Edits to a helical minibinder against a catechol 2,3-dioxygenase-like enzyme

The target was a catechol 2,3-dioxygenase-like enzyme of the lactoylglutathione lyase family, with this sequence: MIDHLDHLVLTTADEAACIDFYTRVLGMRLESFGAGRSAFVFGAQKINLHVRGREFEPKAHLPVPGALDLCFIASVPLEDFIRHAEACGQRIIEGPVLRTGAAFRIRSVYLRDPDLNLIEVSERAEA

The starting design was a minibinder of 64 residues: RLRESELPLQERKQLETYRANIRAFRRIARAPGSSAVDRRRRAMARRRLALAERDYAALASRLR

The site took in a helical stretch of the target bearing E15, A16, I19, D20, T23 and R24, followed by loop residues G27 and M28 and strand residues R29, L30 and S32. It also included G36, S38 and R54, and a region where loop residues S75, V76 and P77 led into a helix bearing D80, F81 and H84.

All structures and binding effects described here were computed, and none was measured. Each mutant was made from the template, meaning the best design up to that point, and was compared with it.

The first mutant carried A24V, in the binder's first helix, and was inferior by the score. Valine added bulk and a branched beta carbon, which helices generally accommodate less well than alanine. Neither the starting design nor the mutant could be placed reliably on the target, so no contact explained the result. The starting design remained the template.

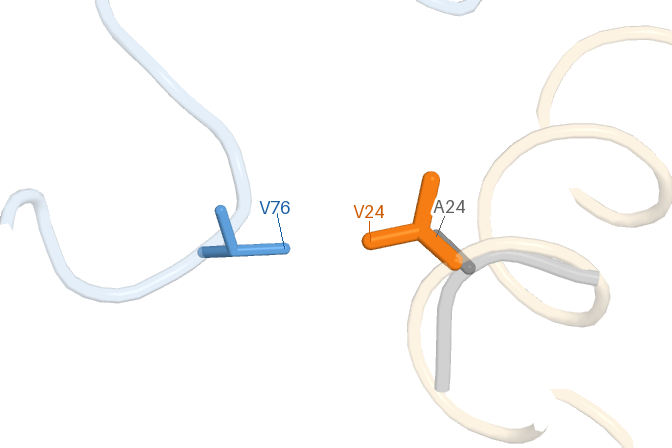
Binder edit A24V is shown with target V76 and the old binder laid onto the new pose, with the old side chain in gray, the new one in orange and the target residue in blue. Dashes in these pictures mark polar contacts in a single prediction; the text goes by what most predictions agree on, which may be fewer bonds.

F25L, at the next position along the same helix, left computed binding about the same. An aromatic ring gave way to a smaller side chain that was still hydrophobic. The binder's position on the target was uncertain with either residue, so the comparison said little about what this position could touch. F25 was retained.

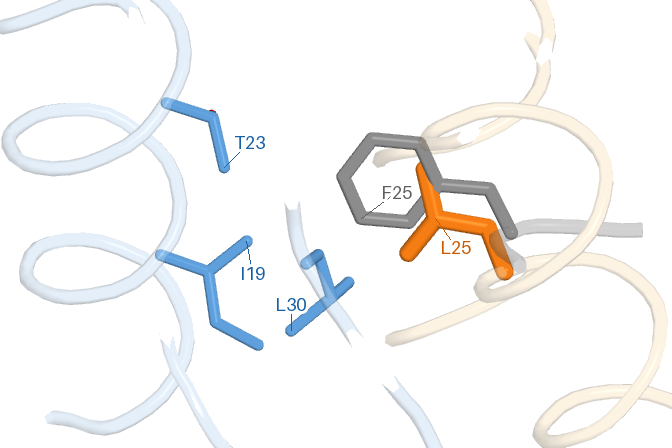
Binder edit F25L is shown with target I19, T23 and L30.

With R48L, in the second helix, the modelled interaction got stronger. The binder now took up a well-defined position, with L48 resting against target I19 and D20. Arginine might have seemed the natural partner for an aspartate, but the result suggested that covering the hydrophobic side chain of I19 mattered more here than offering a charge to D20. This mutant became the template.

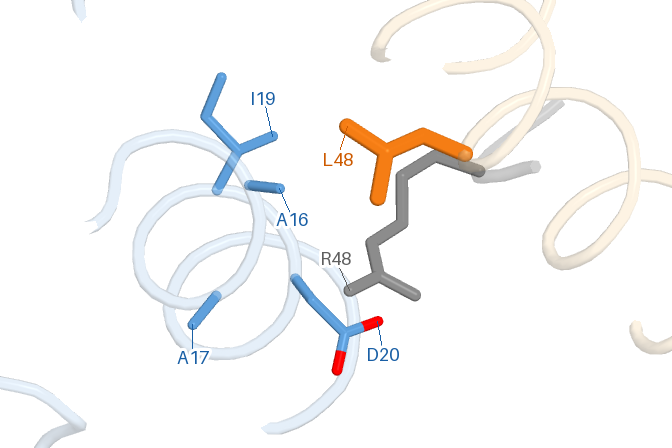
Binder edit R48L is shown with target A16, A17, I19 and D20.

L48V made no appreciable difference to the score. Valine kept the contacts with target I19 and D20 and also touched A16. Elsewhere, binder F25 met target T23, binder L51 met target D20, and binder R41 formed a hydrogen bond to the backbone of target G36. However, binder L9 lost its contact with target V76, and binder Q10 lost its hydrogen bond to target H84. These gains and losses may have cancelled, and the template kept L48.

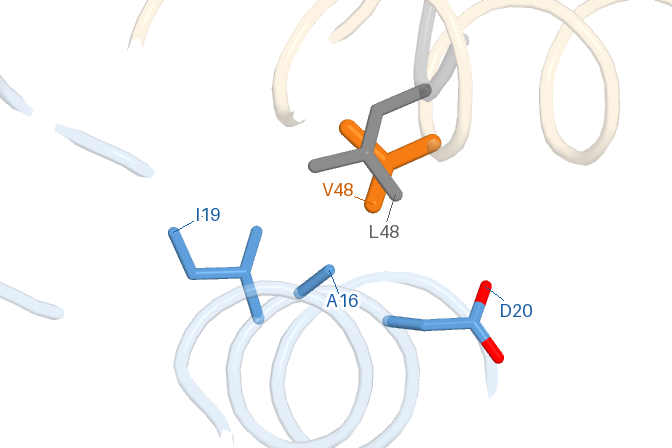
Binder edit L48V is shown with target A16, I19 and D20.

Q10S/A20G/A24E changed three positions in the first helix, and computed binding went down sharply. In the template, Q10 lay against target V76, D80 and H84 and formed a hydrogen bond to H84, while binder A20 touched target R29 and binder A24 touched target L30. The mutant had no dependable placement. Serine shortened the reach of position 10, glycine could have loosened the helix, and glutamate brought a charge to a hydrophobic contact, but the loss could not be assigned to any one edit. None was kept.

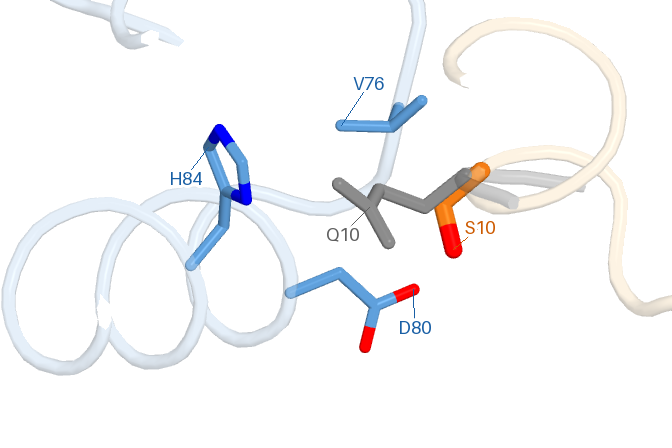
Binder edit Q10S is shown with target V76, D80 and H84, with the mutant laid onto the earlier design's pose.

The A20L mutant was far inferior by the score. The methyl group of binder A20 had sat against target R29, and with leucine the model no longer settled on a bound arrangement. Because leucine is generally comfortable in a helix, a lack of room against the target strand seemed the likelier cause. Alanine stayed.

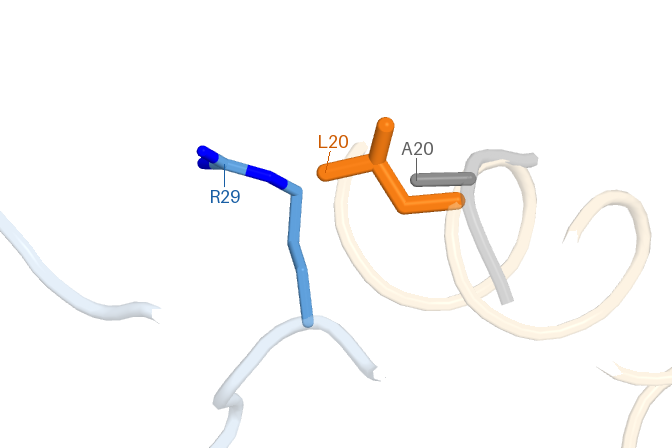
Binder edit A20L is shown with target R29, with the mutant overlaid on the earlier design's pose.

L48F made the modelled interaction much weaker. Leucine had fitted against target I19 and D20, whereas the phenylalanine mutant could not be positioned with confidence and was set aside. Together with the arginine and valine results, this suggested that hydrophobicity alone was not enough at position 48. A compact aliphatic group suited the spot, and a rigid ring was probably too large.

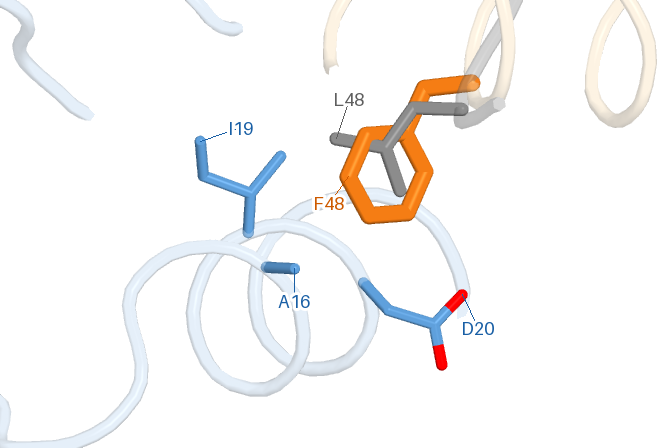
Binder edit L48F is shown with target A16, I19 and D20.

After R41T, in the second helix, computed binding fell steeply. The template's arginine formed a salt bridge with target E15. Threonine had neither the charge nor the length to reproduce that pairing, and it is also a poorer helix former. Either shortcoming could have contributed to the loss of a reliable binding mode, and the edit was dropped.

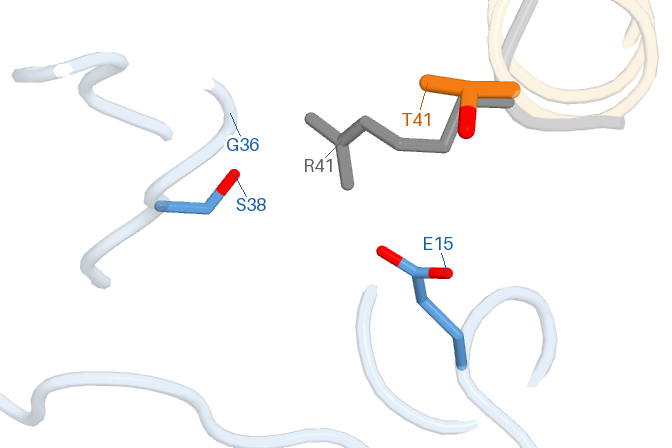
Binder edit R41T is shown with target E15, G36 and S38.

R41D was far inferior to the template by the score. It put a negative charge where arginine had paired with the negative target E15, and the binder's placement again became uncertain. Repulsion was plausible, but neutral threonine had also fared badly, so the simplest reading of both mutants was that the salt bridge mattered. R41 was retained.

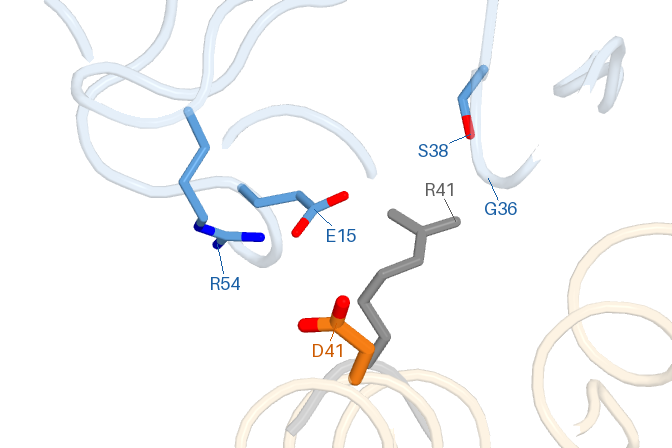
Binder edit R41D is shown with target E15, G36, S38 and R54, with the mutant laid onto the earlier design's pose.

With M44L, about one turn further along the second helix, the modelled interaction got weaker. Methionine had lain across target E15, A16 and I19, and the leucine mutant gave no trustworthy model of the complex. Both side chains are hydrophobic, so shape was the probable difference: the flexible, unbranched methionine may have followed a surface that the shorter, forked leucine could not. The template was unchanged.

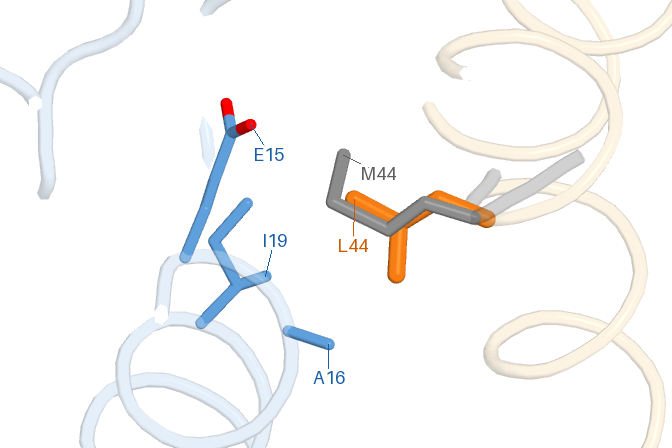
Binder edit M44L is shown with target E15, A16 and I19.

A24L sent computed binding down by a large margin. Binder A24 had been in contact with target L30, and although two leucines can pack well together, the larger residue left the binder without a clear placement. As at binder position 20, the first helix probably ran too close to the target strand to admit more bulk. The earlier A24V result was consistent with this, though it came from a different template. The edit was not carried forward.

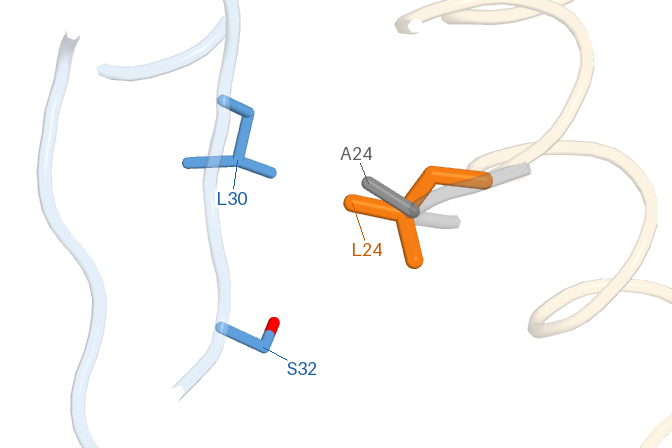
Binder edit A24L is shown with target L30 and S32.

The D55L mutant, altered in the later part of the second helix, was about level with the template by the score. Aspartate had only grazed target R24, while leucine made fuller contact with it. That extra packing came at the cost of a charge complementary to arginine, which may explain why there was no net gain. D55 stayed.

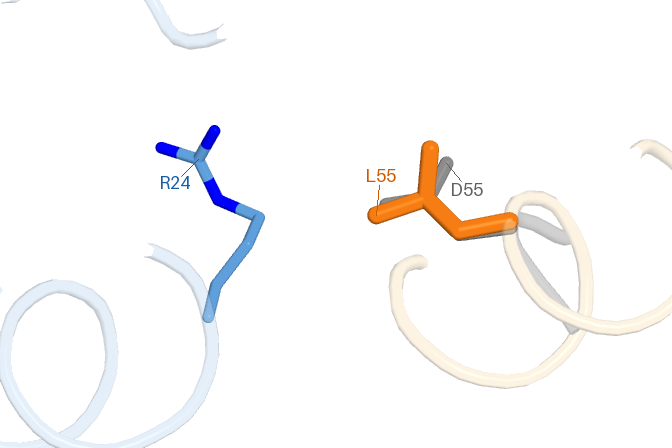
Binder edit D55L is shown with target R24.

Q10G left the modelled interaction about as strong as before. Glycine gave up the hydrogen bond to target H84 and made only glancing contact with V76 and D80, while binder D55 gained a salt bridge with target R24. Either glutamine had contributed little overall despite its contacts, or the new salt bridge made up for its removal. The edit was not adopted.

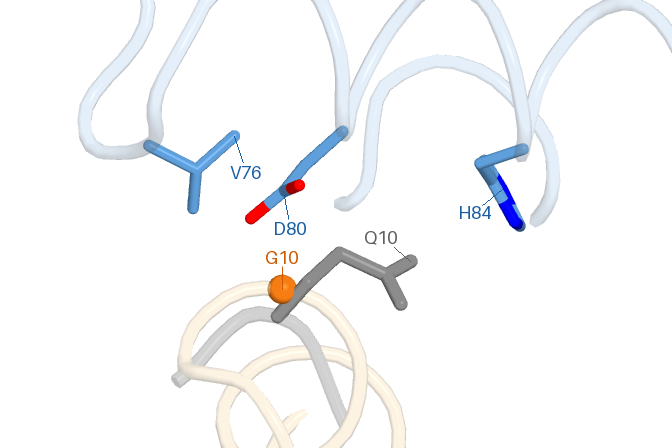
Binder edit Q10G is shown with target V76, D80 and H84.

For M44R, computed binding went down a long way. Arginine could in principle have paired with target E15, but no convincing complex emerged. Methionine had also covered target A16 and I19, and a charged group was probably a poor match for those nonpolar side chains. The template kept M44.

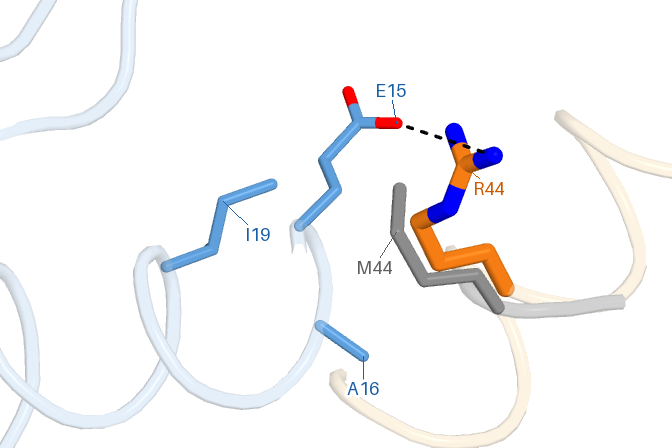
Binder edit M44R is shown with target E15, A16 and I19.

M44Q proved far inferior by the score. Glutamine resembles methionine in length and is uncharged, yet the defined fit against target E15, A16 and I19 was lost, and the edit was discarded. Of the replacements at this position, hydrophobic leucine cost less than polar glutamine or charged arginine. This suggested that nonpolar character came first, with the shape of methionine adding a further advantage.

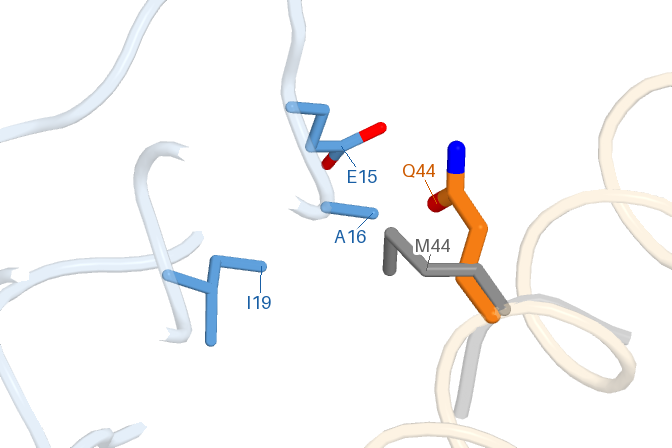
Binder edit M44Q is shown with target E15, A16 and I19.

With Q10L, the modelled interaction got much stronger. Leucine lay against the same target residues as glutamine had, V76, D80 and H84, without the hydrogen bond to H84. The patch therefore appeared to reward nonpolar packing, perhaps because leucine could cover it without the cost of stripping water from an amide. That reading also fitted Q10G, in which removing the amide and most of the packing had changed little. This mutant became the template, now carrying Q10L/R48L.

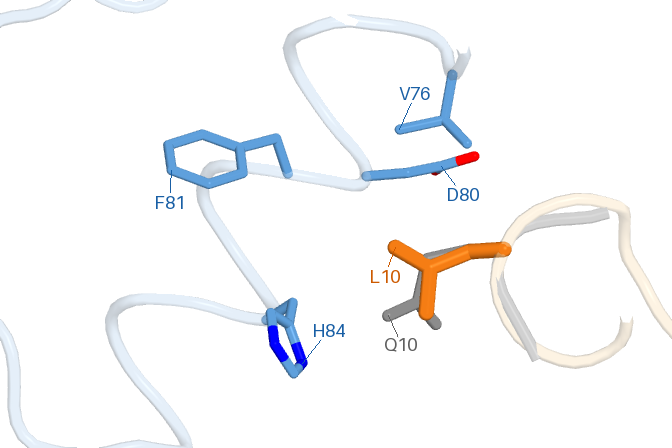
Binder edit Q10L is shown with target V76, D80, F81 and H84.

T17A/D38S/L51R, spread over both helices, was superior by the score. Binder A17 still touched target G27 but lacked the hydrogen bond that threonine had made to its backbone. Binder position 38 had no persistent contact with the target as either aspartate or serine. Binder L51 had had none either, whereas R51 formed a salt bridge with target D20 and lay against target R24, which brought two positive charges close together. Binder F25 also gained a contact with target T23. The salt bridge was a plausible source of the gain, but none of the three edits was tested alone, so the credit could not be divided. All three were carried forward.

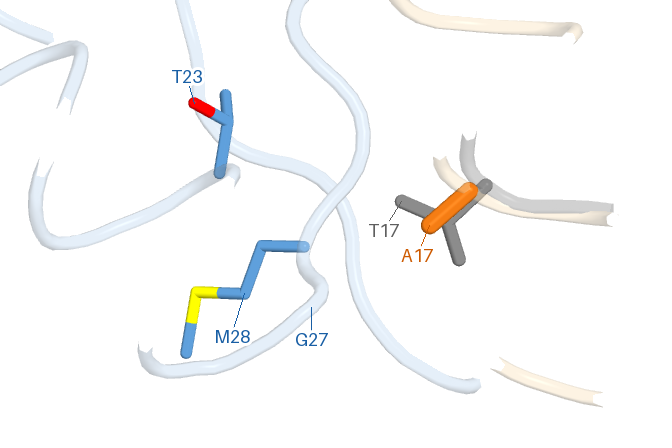
Binder edit T17A is shown with target T23, G27 and M28.

The best design overall was Q10L/T17A/D38S/R48L/L51R, which was far superior to the starting design by the score and had a confidently predicted interface. Its sequence was: RLRESELPLLERKQLEAYRANIRAFRRIARAPGSSAVSRRRRAMARRLLARAERDYAALASRLR

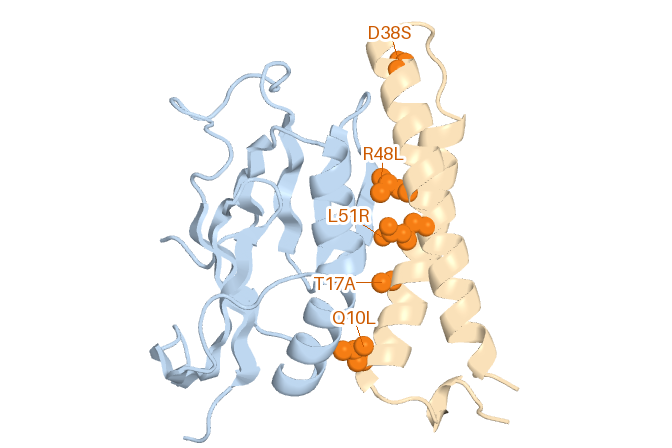
The whole final complex is shown with the target in pale blue, the binder in pale orange and the side chains that differ from the start as orange spheres.

Taken together, the predictions favored a binder that surrounded target I19 with nonpolar side chains of the appropriate shape. In the final complex these were binder F25, M44 and L48, with F25 also reaching target T23 and L30. Position 44 did best with methionine, and position 48 with leucine or valine. On either side of M44 and L48, binder arginines met the target's acids: R41 paired with target E15 and formed a hydrogen bond to target S38, and R51 paired with target D20. The case for R41 rested on single edits, while that for R51 came only from a combined mutant.

Along the first helix, the predictions favored leucine at binder position 10, against target V76, D80 and H84, and alanine at binder positions 20 and 24, against target R29 and L30. Binder N21 touched target T23 and formed hydrogen bonds to the backbone of target M28 and L30, and binder Q14 formed one to target H84. Binder L9 met target V76, and V37 in the second helix met target R54. These four binder residues were never varied, so their importance remained untested.

The choices to avoid, according to the predictions, were larger side chains at binder positions 20 and 24, arginine or an aromatic ring at 48, polar or charged residues at 44 and to a lesser degree leucine, and short neutral or acidic residues at 41. Extra packing at position 55 brought no computed benefit. What the models favored for this target was closely fitted nonpolar contact at binder positions 10, 44 and 48, small residues facing the target strand, and a long, positively charged side chain within reach of target E15.